Editing an antibody against a Dasania marina recombinase

An asparagine near the end of a helix stood at the centre of this site, on a recombinase family protein from Dasania marina. The starting antibody Fv gathered heavy and light chain loops around it and reached onto a neighbouring strand. Nothing was measured in a lab: the structures and the verdict on every edit were computed.

Target: MALIGFARVTSRQQDLEAQLEALNGAGCSDIITSQKTGKTDNNAEQIEALITQAQKGDTVILTKLYRLGHSAHKVLVTLKALHDKGVAVKTLDGQIDTFSDDPTQKAMAQLLVIFADLERSSAADKSASNQEKKPKKGRKNKPLDQAHYAAVKKLSAEGTSISQLSKQFYVSRSEIEKVLDA

Starting Fv: VH: QVQLVQSGAEVKKPGASVKVSCRASGYTGSFLDSSWVRQAPGQGLEWMGWILPRSGTTDYSQKLQGRVTMTTDTSTNTVYMELRTLQSDDTAVYYCARAMYEESGNIVRLDIEVWGQGTTVTVSS VL: DVVMTQSPLSLPVTLGQPASISCRSSQSYVSRFGYILFNWFQQGPGQSPRRLIYKVSDRASGVPDRFSGSGSGTDFTLKISRVEAEDVGVYYCMQRSGLVYTFGGGTKVEIK

Modelled complex:
């Protein structure tokens, strides 16, 4: 069970140091830092490191919820990823504590899950709408995600047609054939 | 090089108060925390409390609660410890210890404590 | 409340011989990144304490390699491979839990 601090600034080192002080005062043994300085922004890399390092039963501590990303979408996706791992998120401003027994905090955590699901549904709808606007270009040049190679091979061995695999995985028939001929 | 410079030795009578300063030099960044530790003659080290320099948030040892106040002046990078209602058993060397942070890549905070030279406070009738 | 117990309280040693100091903590904390915030301090006569070892086994800057720290869980050891005259003083273990320092009672090292 660890307290992991996460600090993020976009422009001022003084803001980073204030966050480090507050997280230190909260008892964080480890603090992951994320900065945007000039043209460099390592926020996505540092969020991935946070999610990877945190283990079930850990608590991630932030000064403010928006430290988890530059948009509501990214904040919600990150919260969902941590929640799904059994990792609590707590803000020092008292607004969020996702594993609290307090009824207000429980309600807030439930709302965050609902909004994370809504963001996922909205992204899916936008992808579908963009697909409909593209006239007939479809799946022709989109490569199959490597994470799906084993699933495609298994389903093909079980009798799923190349046409059905193309529909199911949103890639061209020739991309399915490439994976199966390997 | 970071140095913590404490105020000079003081002789006080029982019932008085003392205020010890601890100023950092040679460091342009910020300390994450500041603590005070004292050592009575011939005895070990006793933690007194801590202060967060920017927020002014404090926590004091139970033994000293009510008699100790810690404050900061961020413009001079200085922390203060005031001990009130002095008694003879408060005779000690008072040390400040302040922690800097050090990043190891992009992941981990490393706390480095720097200690001041000590301030001798003598309480005698 | 964390309690730190050092032994021995007094350690007379012969120059050039090894010395060993033990410290037991009533509890310890291991960070997610594998750190144990356990320190050894050295205080020479009339001197302020200086950090000798941090994170159980890492030597602070300027500390000779004859000093080594080891341990895990709640049991920790400071070793001096060959005691020198300048090693005289009192040695303290210290554990950090957040911002709170907990010190051992000290071990006085003296030359026989």
């Amino acid at each position: 069970m660890a307290l992991i601090g996460f600090a993020r600034v976009t422009s001022r080192q003084q803001d980073l140091e204030a966050q480090l002080e507050a997280l230190n005062g909260a008892g964080c043994s480890d603090i992951i830092t994320s900065q945007k300085t000039g043209k460099t922004d390592n926020n996505a890399e540092q969020i991935e490191a946070l999610i990877t390092q945190a283990q079930k039963g850990d608590t991630v501590i932030l000064t403010k919820l928006y430290r988890l990303g530059h948009s509501a979408h990214k904040v919600l996706v990150t919260l969902k990823a941590l929640h799904d791992k059994g990792v609590a998120v707590k803000t020092l401003d008292g607004q969020i504590d996702t594993f609290s027994d307090d009824p207000t905090q429980k309600a807030m955590a439930q709302l965050l899950v609902i909004f994370a699901d809504l963001e996922r549904s909205s992204a899916a709808d936008k992808s579908a709408s963009n697909q409909e606007k593209k006239p007939k270009k479809g799946r022709k040049n989109k490569p199959l995600d490597q994470a799906h190679y084993a699933a495609v091979k298994k389903l093909s061995a079980e009798g799923t047609s190349i046409s059905q695999l193309s529909k199911q995985f949103y890639v061209s028939r020739s991309e399915i054939e490439k994976v199966l001929d390997a | 090089q970071v140095q913590l410079v404490q105020s000079g030795a003081e002789v006080k009578k029982p019932g008085a108060s003392v205020k010890v300063s601890c100023r950092a030099s040679g460091y342009t960044g910020s300390f994450l925390d500041s603590s005070w530790v004292r050592q009575a003659p011939g005895q070990g080290l006793e933690w007194m409390g801590w202060i967060l320099p920017r927020s002014g948030t404090t926590d004091y040892s139970q033994k000293l609660q009510g008699r100790v106040t810690m404050t900061t002046d961020t413009s001079t990078n200085t922390v203060y410890m005031e001990l009130r209602t002095l008694q003879s058993d408060d005779t000690a060397v008072y040390y400040c210890a302040r922690a800097m942070y050090e990043e190891s890549g992009n992941i981990v905070r490393l706390d480095i404590e720097v200690w001041g030279q000590g301030t001798t406070v003598t309480v005698s009738s | 409340d964390v309690v730190m117990t050092q032994s021995p309280l007094s350690l007379p040693v012969t120059l050039g011989q090894p010395a060993s100091i033990s410290c037991r903590s009533s509890q310890s904390y291991v960070s997610r990144f594998g750190y144990i915030l356990f320190n050894w301090f050295q205080q020479g006569p009339g001197q302020s304490p200086r950090r000798l070892i941090y994170k159980v086994s890492d030597r602070a800057s300027g500390v000779p390699d004859r000093f080594s720290g080891s341990g895990s869980g709640t049991d920790f050891t400071l070793k001096i491979s060959r005691v020198e005259a300048e090693d005289v003083g009192v040695y303290y273990c210290m554990q950090r839990s957040g911002l709170v320092y907990t010190f051992g009672g000290g071990t006085k090292v003296e030359i026989k």

Binder residues carry H: or L: for the heavy or light chain, numbered sequentially along each, while target residues, such as that asparagine, N24, have no prefix. Each step was compared with the incumbent, the best design up to that point.

Step 1 was H:D33W/L:Y29L. H:D33, in CDR-H1, hydrogen bonded to N24, while L:Y29, in CDR-L1, had no consistent contact with the target. The pair came out behind in the prediction, and the variant could not be placed reliably. Swapping a small hydrogen bond acceptor for a bulky indole was a plausible cause, though the edits were not separated.

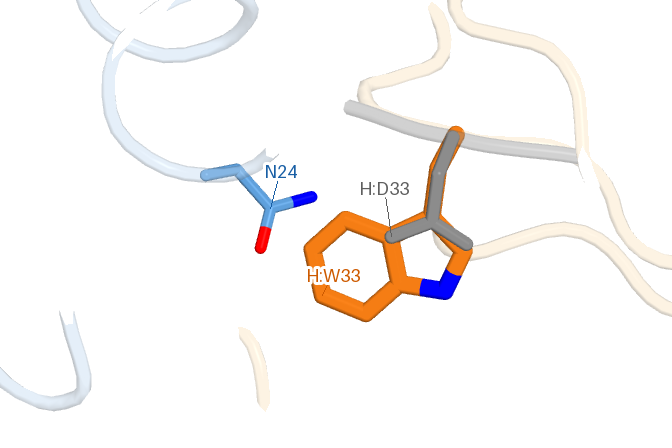
H:D33W laid onto the earlier pose near N24, with the old side chain gray, the new one orange and the target blue. The close-ups each come from a single predicted structure, whose polar contacts are dashed; only those that persist from model to model count as bonds in the text.

Step 2, H:L52N, changed a CDR-H2 leucine that lay against E21 and G25 on the helix. The modelled interface deteriorated, and no dependable pose emerged. Glycine leaves a helix surface exposed, and a polar amide probably covered that patch less well than leucine.

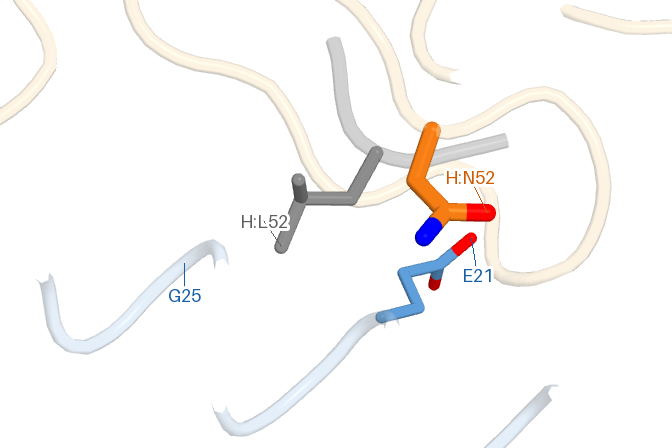
H:L52N laid onto the earlier pose, beside E21 and G25.

Step 3 combined L:Y29W/L:F33L in CDR-L1. The tyrosine was still clear of the target, and the phenylalanine rested on D30, I32 and Q53. The pair was predicted to be neutral and was not kept. Tryptophan found no partner and leucine touched the same residues as before, which may explain why little changed, even though L:R96 gained hydrogen bonds to N24.

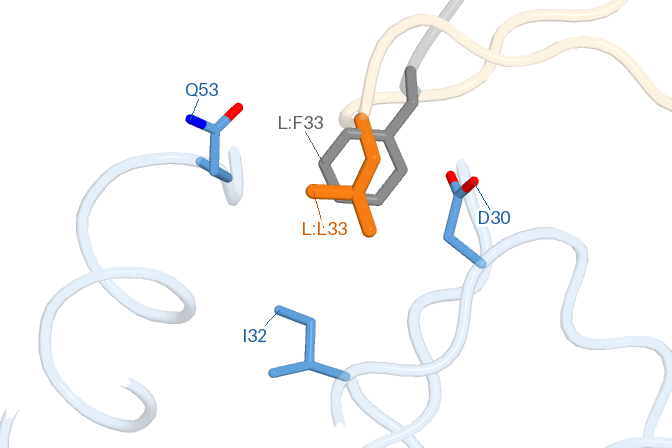
L:F33L with D30, I32 and Q53.

In step 4, H:S30E replaced a CDR-H1 serine that touched E17 and hydrogen bonded to it. The prediction came out about level, so the incumbent stayed. The glutamate kept the contact but traded the bond for a like charge near E17. That this cost so little suggested a forgiving, perhaps solvent-exposed, position.

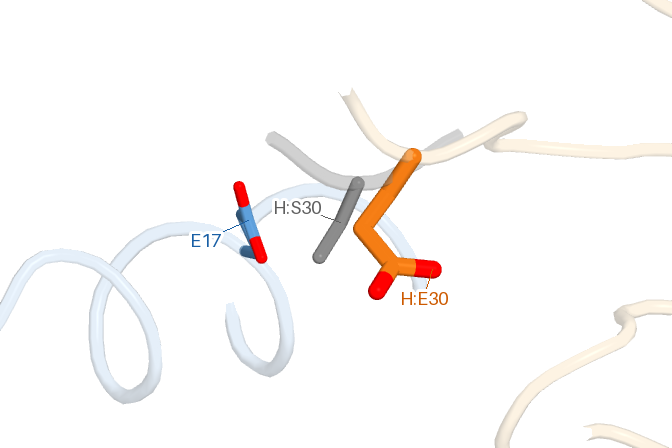
H:S30E next to E17.

Step 5, H:F31H, altered the next residue, a phenylalanine that only grazed E21. The predicted effect was positive, and the variant became the incumbent. Histidine also just grazed E21, but the pose shifted: H:Y27 took over from H:S30 in bonding to E17, H:W50 met G25, and H:V108 met I31. The benefit seemed to come from this reseating, which the histidine's own contacts did not explain.

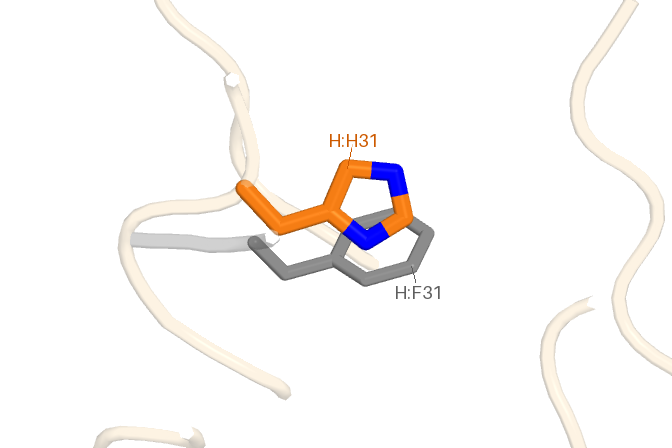
H:F31H, with the old binder laid onto the new pose and no target residue close enough to draw.

Step 6 was L:L99T in CDR-L3, where the leucine now leaned on A26 and G27 at the helix's end. The modelled interface improved, and the edit was carried forward. Threonine only brushed G25, A26 and G27. Elsewhere H:L110 reached N24 and L:V30 reached M1, while H:Y101 lost touch with E17 and H:N106 lost a bond to T33. A smaller side chain may have let the neighbouring loops settle closer.

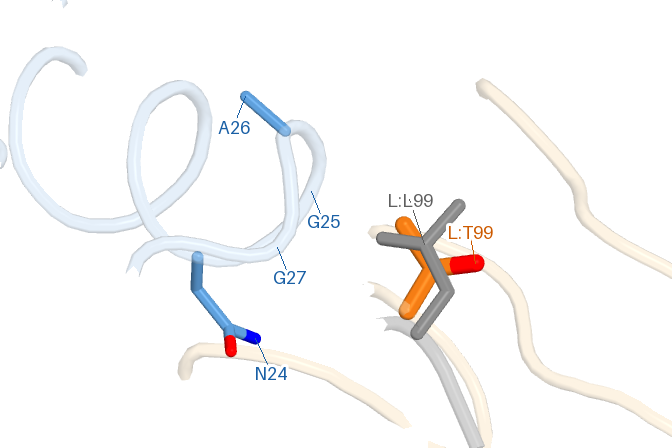
L:L99T beside N24, G25, A26 and G27.

Step 7 paired H:P53N/L:V30H. The CDR-H2 proline was at the very edge of E21, while the CDR-L1 valine touched M1 and A2 and bonded to S29 through its backbone. This variant was expected to be a much weaker binder. Asparagine stayed marginal, histidine kept just a faint contact with S29, and H:L32 let go of N24. Losing either proline's rigidity or valine's compact fit could have been responsible.

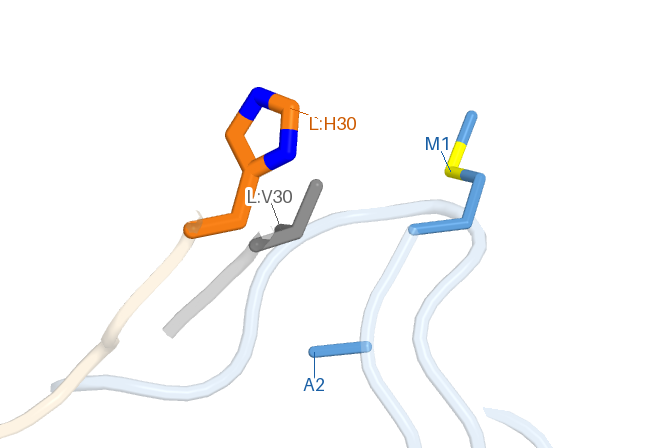
L:V30H near M1 and A2.

Step 8 tried H:D33E/L:F33W. The aspartate still bonded to N24, and the phenylalanine now nestled among I4, D30, I32, A49 and Q53, with a backbone bond to D30. The pair came out far behind in the prediction. The pose moved, glutamate made no lasting contact, and tryptophan lost A49 and the backbone bond. Both positions may have been sensitive to extra size, although neither edit could be blamed alone.

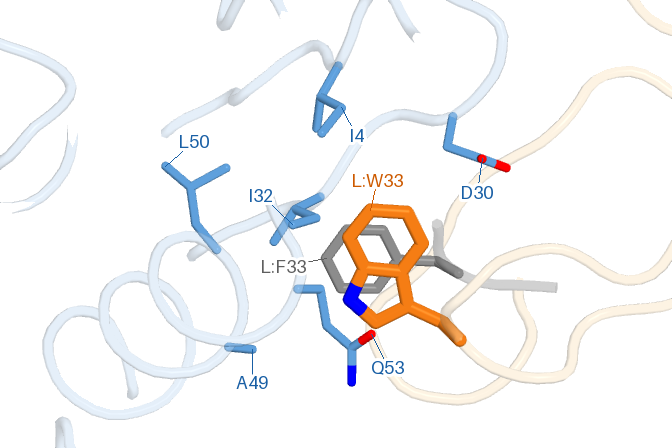
L:F33W among I4, D30, I32, A49, L50 and Q53.

Step 9 was L:Y29V. In the incumbent's pose this tyrosine had come to lie against the target's S29 and hydrogen bond to its backbone. The edit was predicted to be strongly deleterious. Valine did not engage the target, and across the interface H:L32 lost N24 and H:L52 lost G25. The tyrosine had apparently become an anchor after step 3, when the pose was different and a pair including tryptophan here was tolerated.

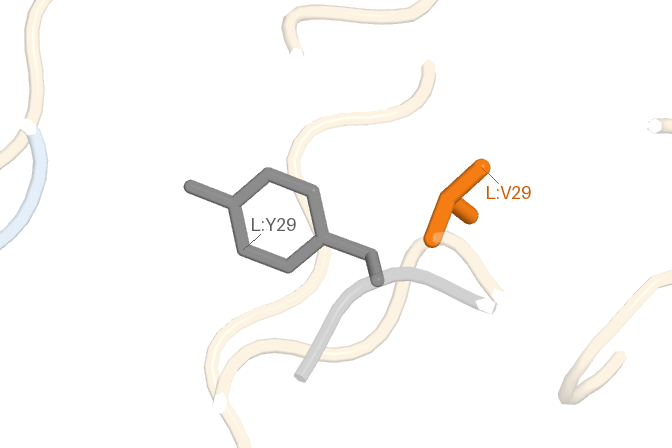
L:Y29V, with the old binder laid onto the new pose and no target residue near enough to show.

Step 10 joined H:N106T/L:G98Y. The CDR-H3 asparagine paired backbone to backbone with T33, bonded to Q35 and touched Q46, while the CDR-L3 glycine skimmed G27. The predicted effect was negative. Threonine kept the backbone pairing and bonded to Q46. Tyrosine reached the target's L3, but L:V30 lost M1 and S29, and H:V108 lost I31. Crowding by the new ring was one possible reading.

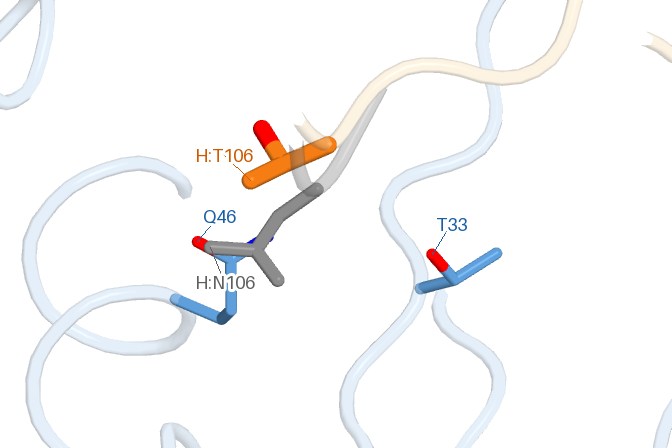
H:N106T with T33 and Q46, the old binder laid onto the new pose.

Step 11, H:L52I/L:F33L, changed both the leucine covering E21 and G25 and the phenylalanine lodged by I4, D30, I32, A49 and Q53. The modelled interface deteriorated sharply. Isoleucine missed G25, and the new leucine gave up I4, A49 and the backbone bond to D30. L:F33L had been part of a neutral pair in step 3, but the ring had since gained exactly those contacts, so either edit might have mattered here.

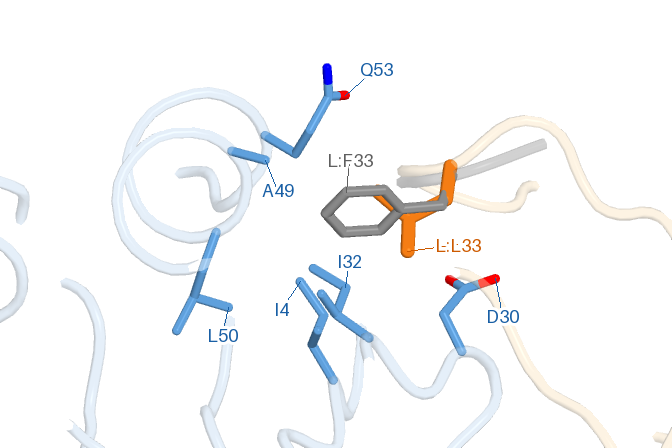
L:F33L amid I4, D30, I32, A49, L50 and Q53.

Step 12, H:N106G, removed the side chain that met Q35 and Q46 from the residue paired with T33. The predicted effect was negligible, and the incumbent stood. Glycine preserved the pairing and bonded to Q46 through its backbone. This position therefore seemed to work mainly through its main chain, which pointed tentatively to L:G98Y as the problem in step 10.

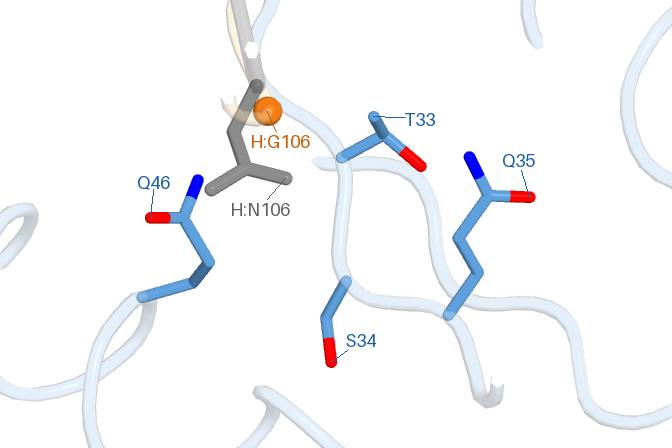
H:N106G alongside T33, S34, Q35 and Q46.

Step 13 made L:Y29L by itself, again replacing the tyrosine bonded to the backbone of S29. It came out far behind in the prediction. Like valine, leucine found no stable contact, and H:L32 again lost N24, this time along with E21. H:R109 gained a salt bridge to D30, evidently without compensating. An aliphatic side chain seemed unable to stand in for tyrosine's reach and hydroxyl in this pose.

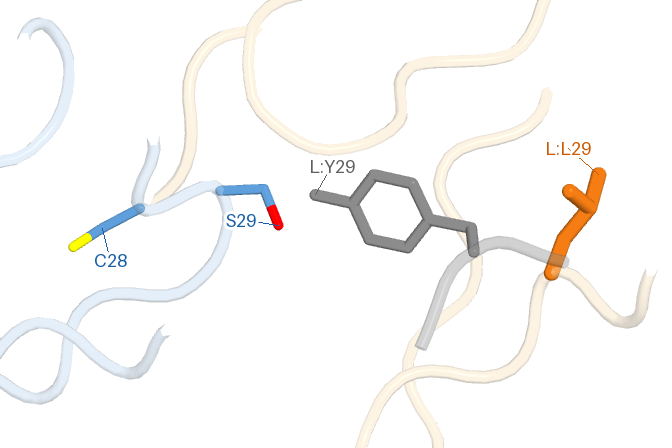
L:Y29L near C28 and S29.

In step 14, H:L52D substituted the leucine over E21 and G25. The variant was expected to be a far weaker binder, and its placement was left uncertain. Aspartate would both strip away nonpolar cover and bring a negative charge close to E21. Together with the asparagine result, this suggested that the patch needed a hydrophobic partner.

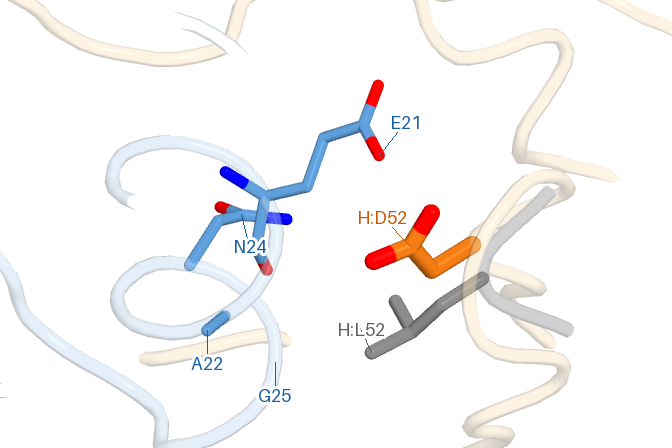
H:L52D with E21, A22, N24 and G25.

Step 15 was L:R32L. This CDR-L1 arginine stretched across A2, I4, Q53 and Q55, formed a salt bridge with D58 and bonded to D30 through its backbone. The edit was predicted to be deleterious. Leucine retained I4, Q53 and the backbone bond, but lost A2, Q55 and D58. It probably mimicked the arginine's greasy stem without replacing its charged tip.

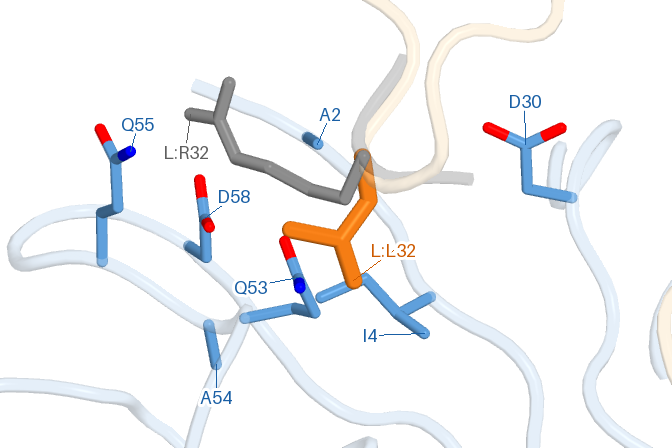
L:R32L among A2, I4, D30, Q53, A54, Q55 and D58.

Step 16, L:R32N, put a short polar residue in place of the same arginine, the partner of D58. The predicted effect was strongly negative. Asparagine made only glancing contact with Q53, Q55 and D58, and nearby L:Y29 lost its hold on S29. The larger drop than with leucine suggested that the stem's nonpolar contact mattered as well as the charge.

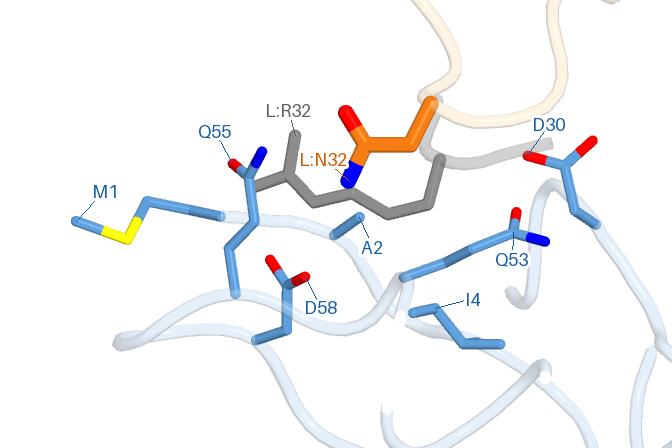
L:R32N with M1, A2, I4, D30, Q53, Q55 and D58.

Step 17 made H:R109T/H:L110F in CDR-H3. The arginine had contacted N24, C28 and I31 at the start but no longer held the target, while the leucine rested against N24. The pair came out ahead in the prediction and became the incumbent. Threonine stayed off the target, and phenylalanine spanned N24 and I31. A ring bridging helix and strand was an appealing explanation, but removing an idle arginine may also have helped.

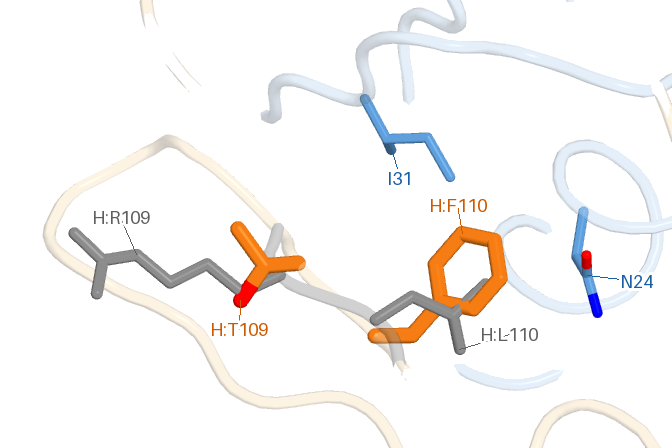
H:L110F and H:R109T with N24 and I31.

That design, carrying H:F31H/H:R109T/H:L110F/L:L99T, was the best overall. It was expected to be a much stronger binder than the start, and its interface was modelled with confidence.

Final Fv: VH: QVQLVQSGAEVKKPGASVKVSCRASGYTGSHLDSSWVRQAPGQGLEWMGWILPRSGTTDYSQKLQGRVTMTTDTSTNTVYMELRTLQSDDTAVYYCARAMYEESGNIVTFDIEVWGQGTTVTVSS VL: DVVMTQSPLSLPVTLGQPASISCRSSQSYVSRFGYILFNWFQQGPGQSPRRLIYKVSDRASGVPDRFSGSGSGTDFTLKISRVEAEDVGVYYCMQRSGTVYTFGGGTKVEIK

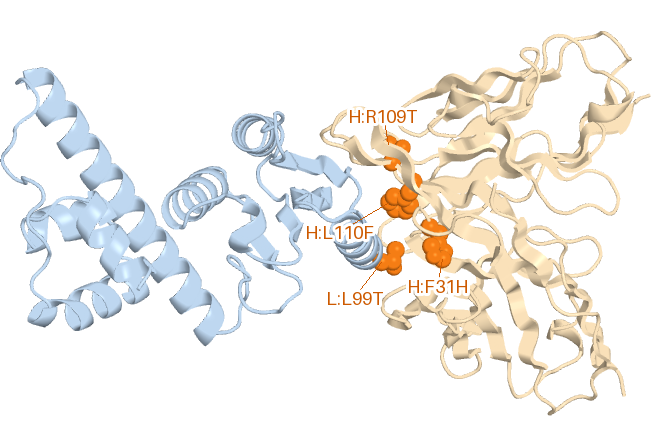
The final complex, with the target pale blue, the binder pale orange and side chains that differ from the start as orange spheres.

For this target, the predictions favored holding the helix and the adjacent strand together. On the helix, N24 was surrounded by hydrogen bonds from H:D33, L:R96 and the backbone of H:L32, and several of the largest setbacks came with H:L32 losing that grip. Leucine suited H:52 over E21 and G25, and the positive H:R54, never edited, matched E17 and E21. Along the strand, H:V108 and H:N106 paired with I31 and T33 through their backbones, and the side chain at H:106 appeared dispensable.

In the light chain, the final pose favored tyrosine at L:29 for S29 and a long, positive arginine at L:32 for I4 and D58. Less certainly, since these edits came in pairs, it favored phenylalanine at L:33 and H:110 and small residues at L:30 and L:98. Histidine at H:31 and threonine at L:99 helped while hardly touching the target. The predictions argued against polar or acidic residues at H:52, aliphatic ones at L:29, shorter neutral ones at L:32 and, tentatively, anything larger than aspartate at H:33.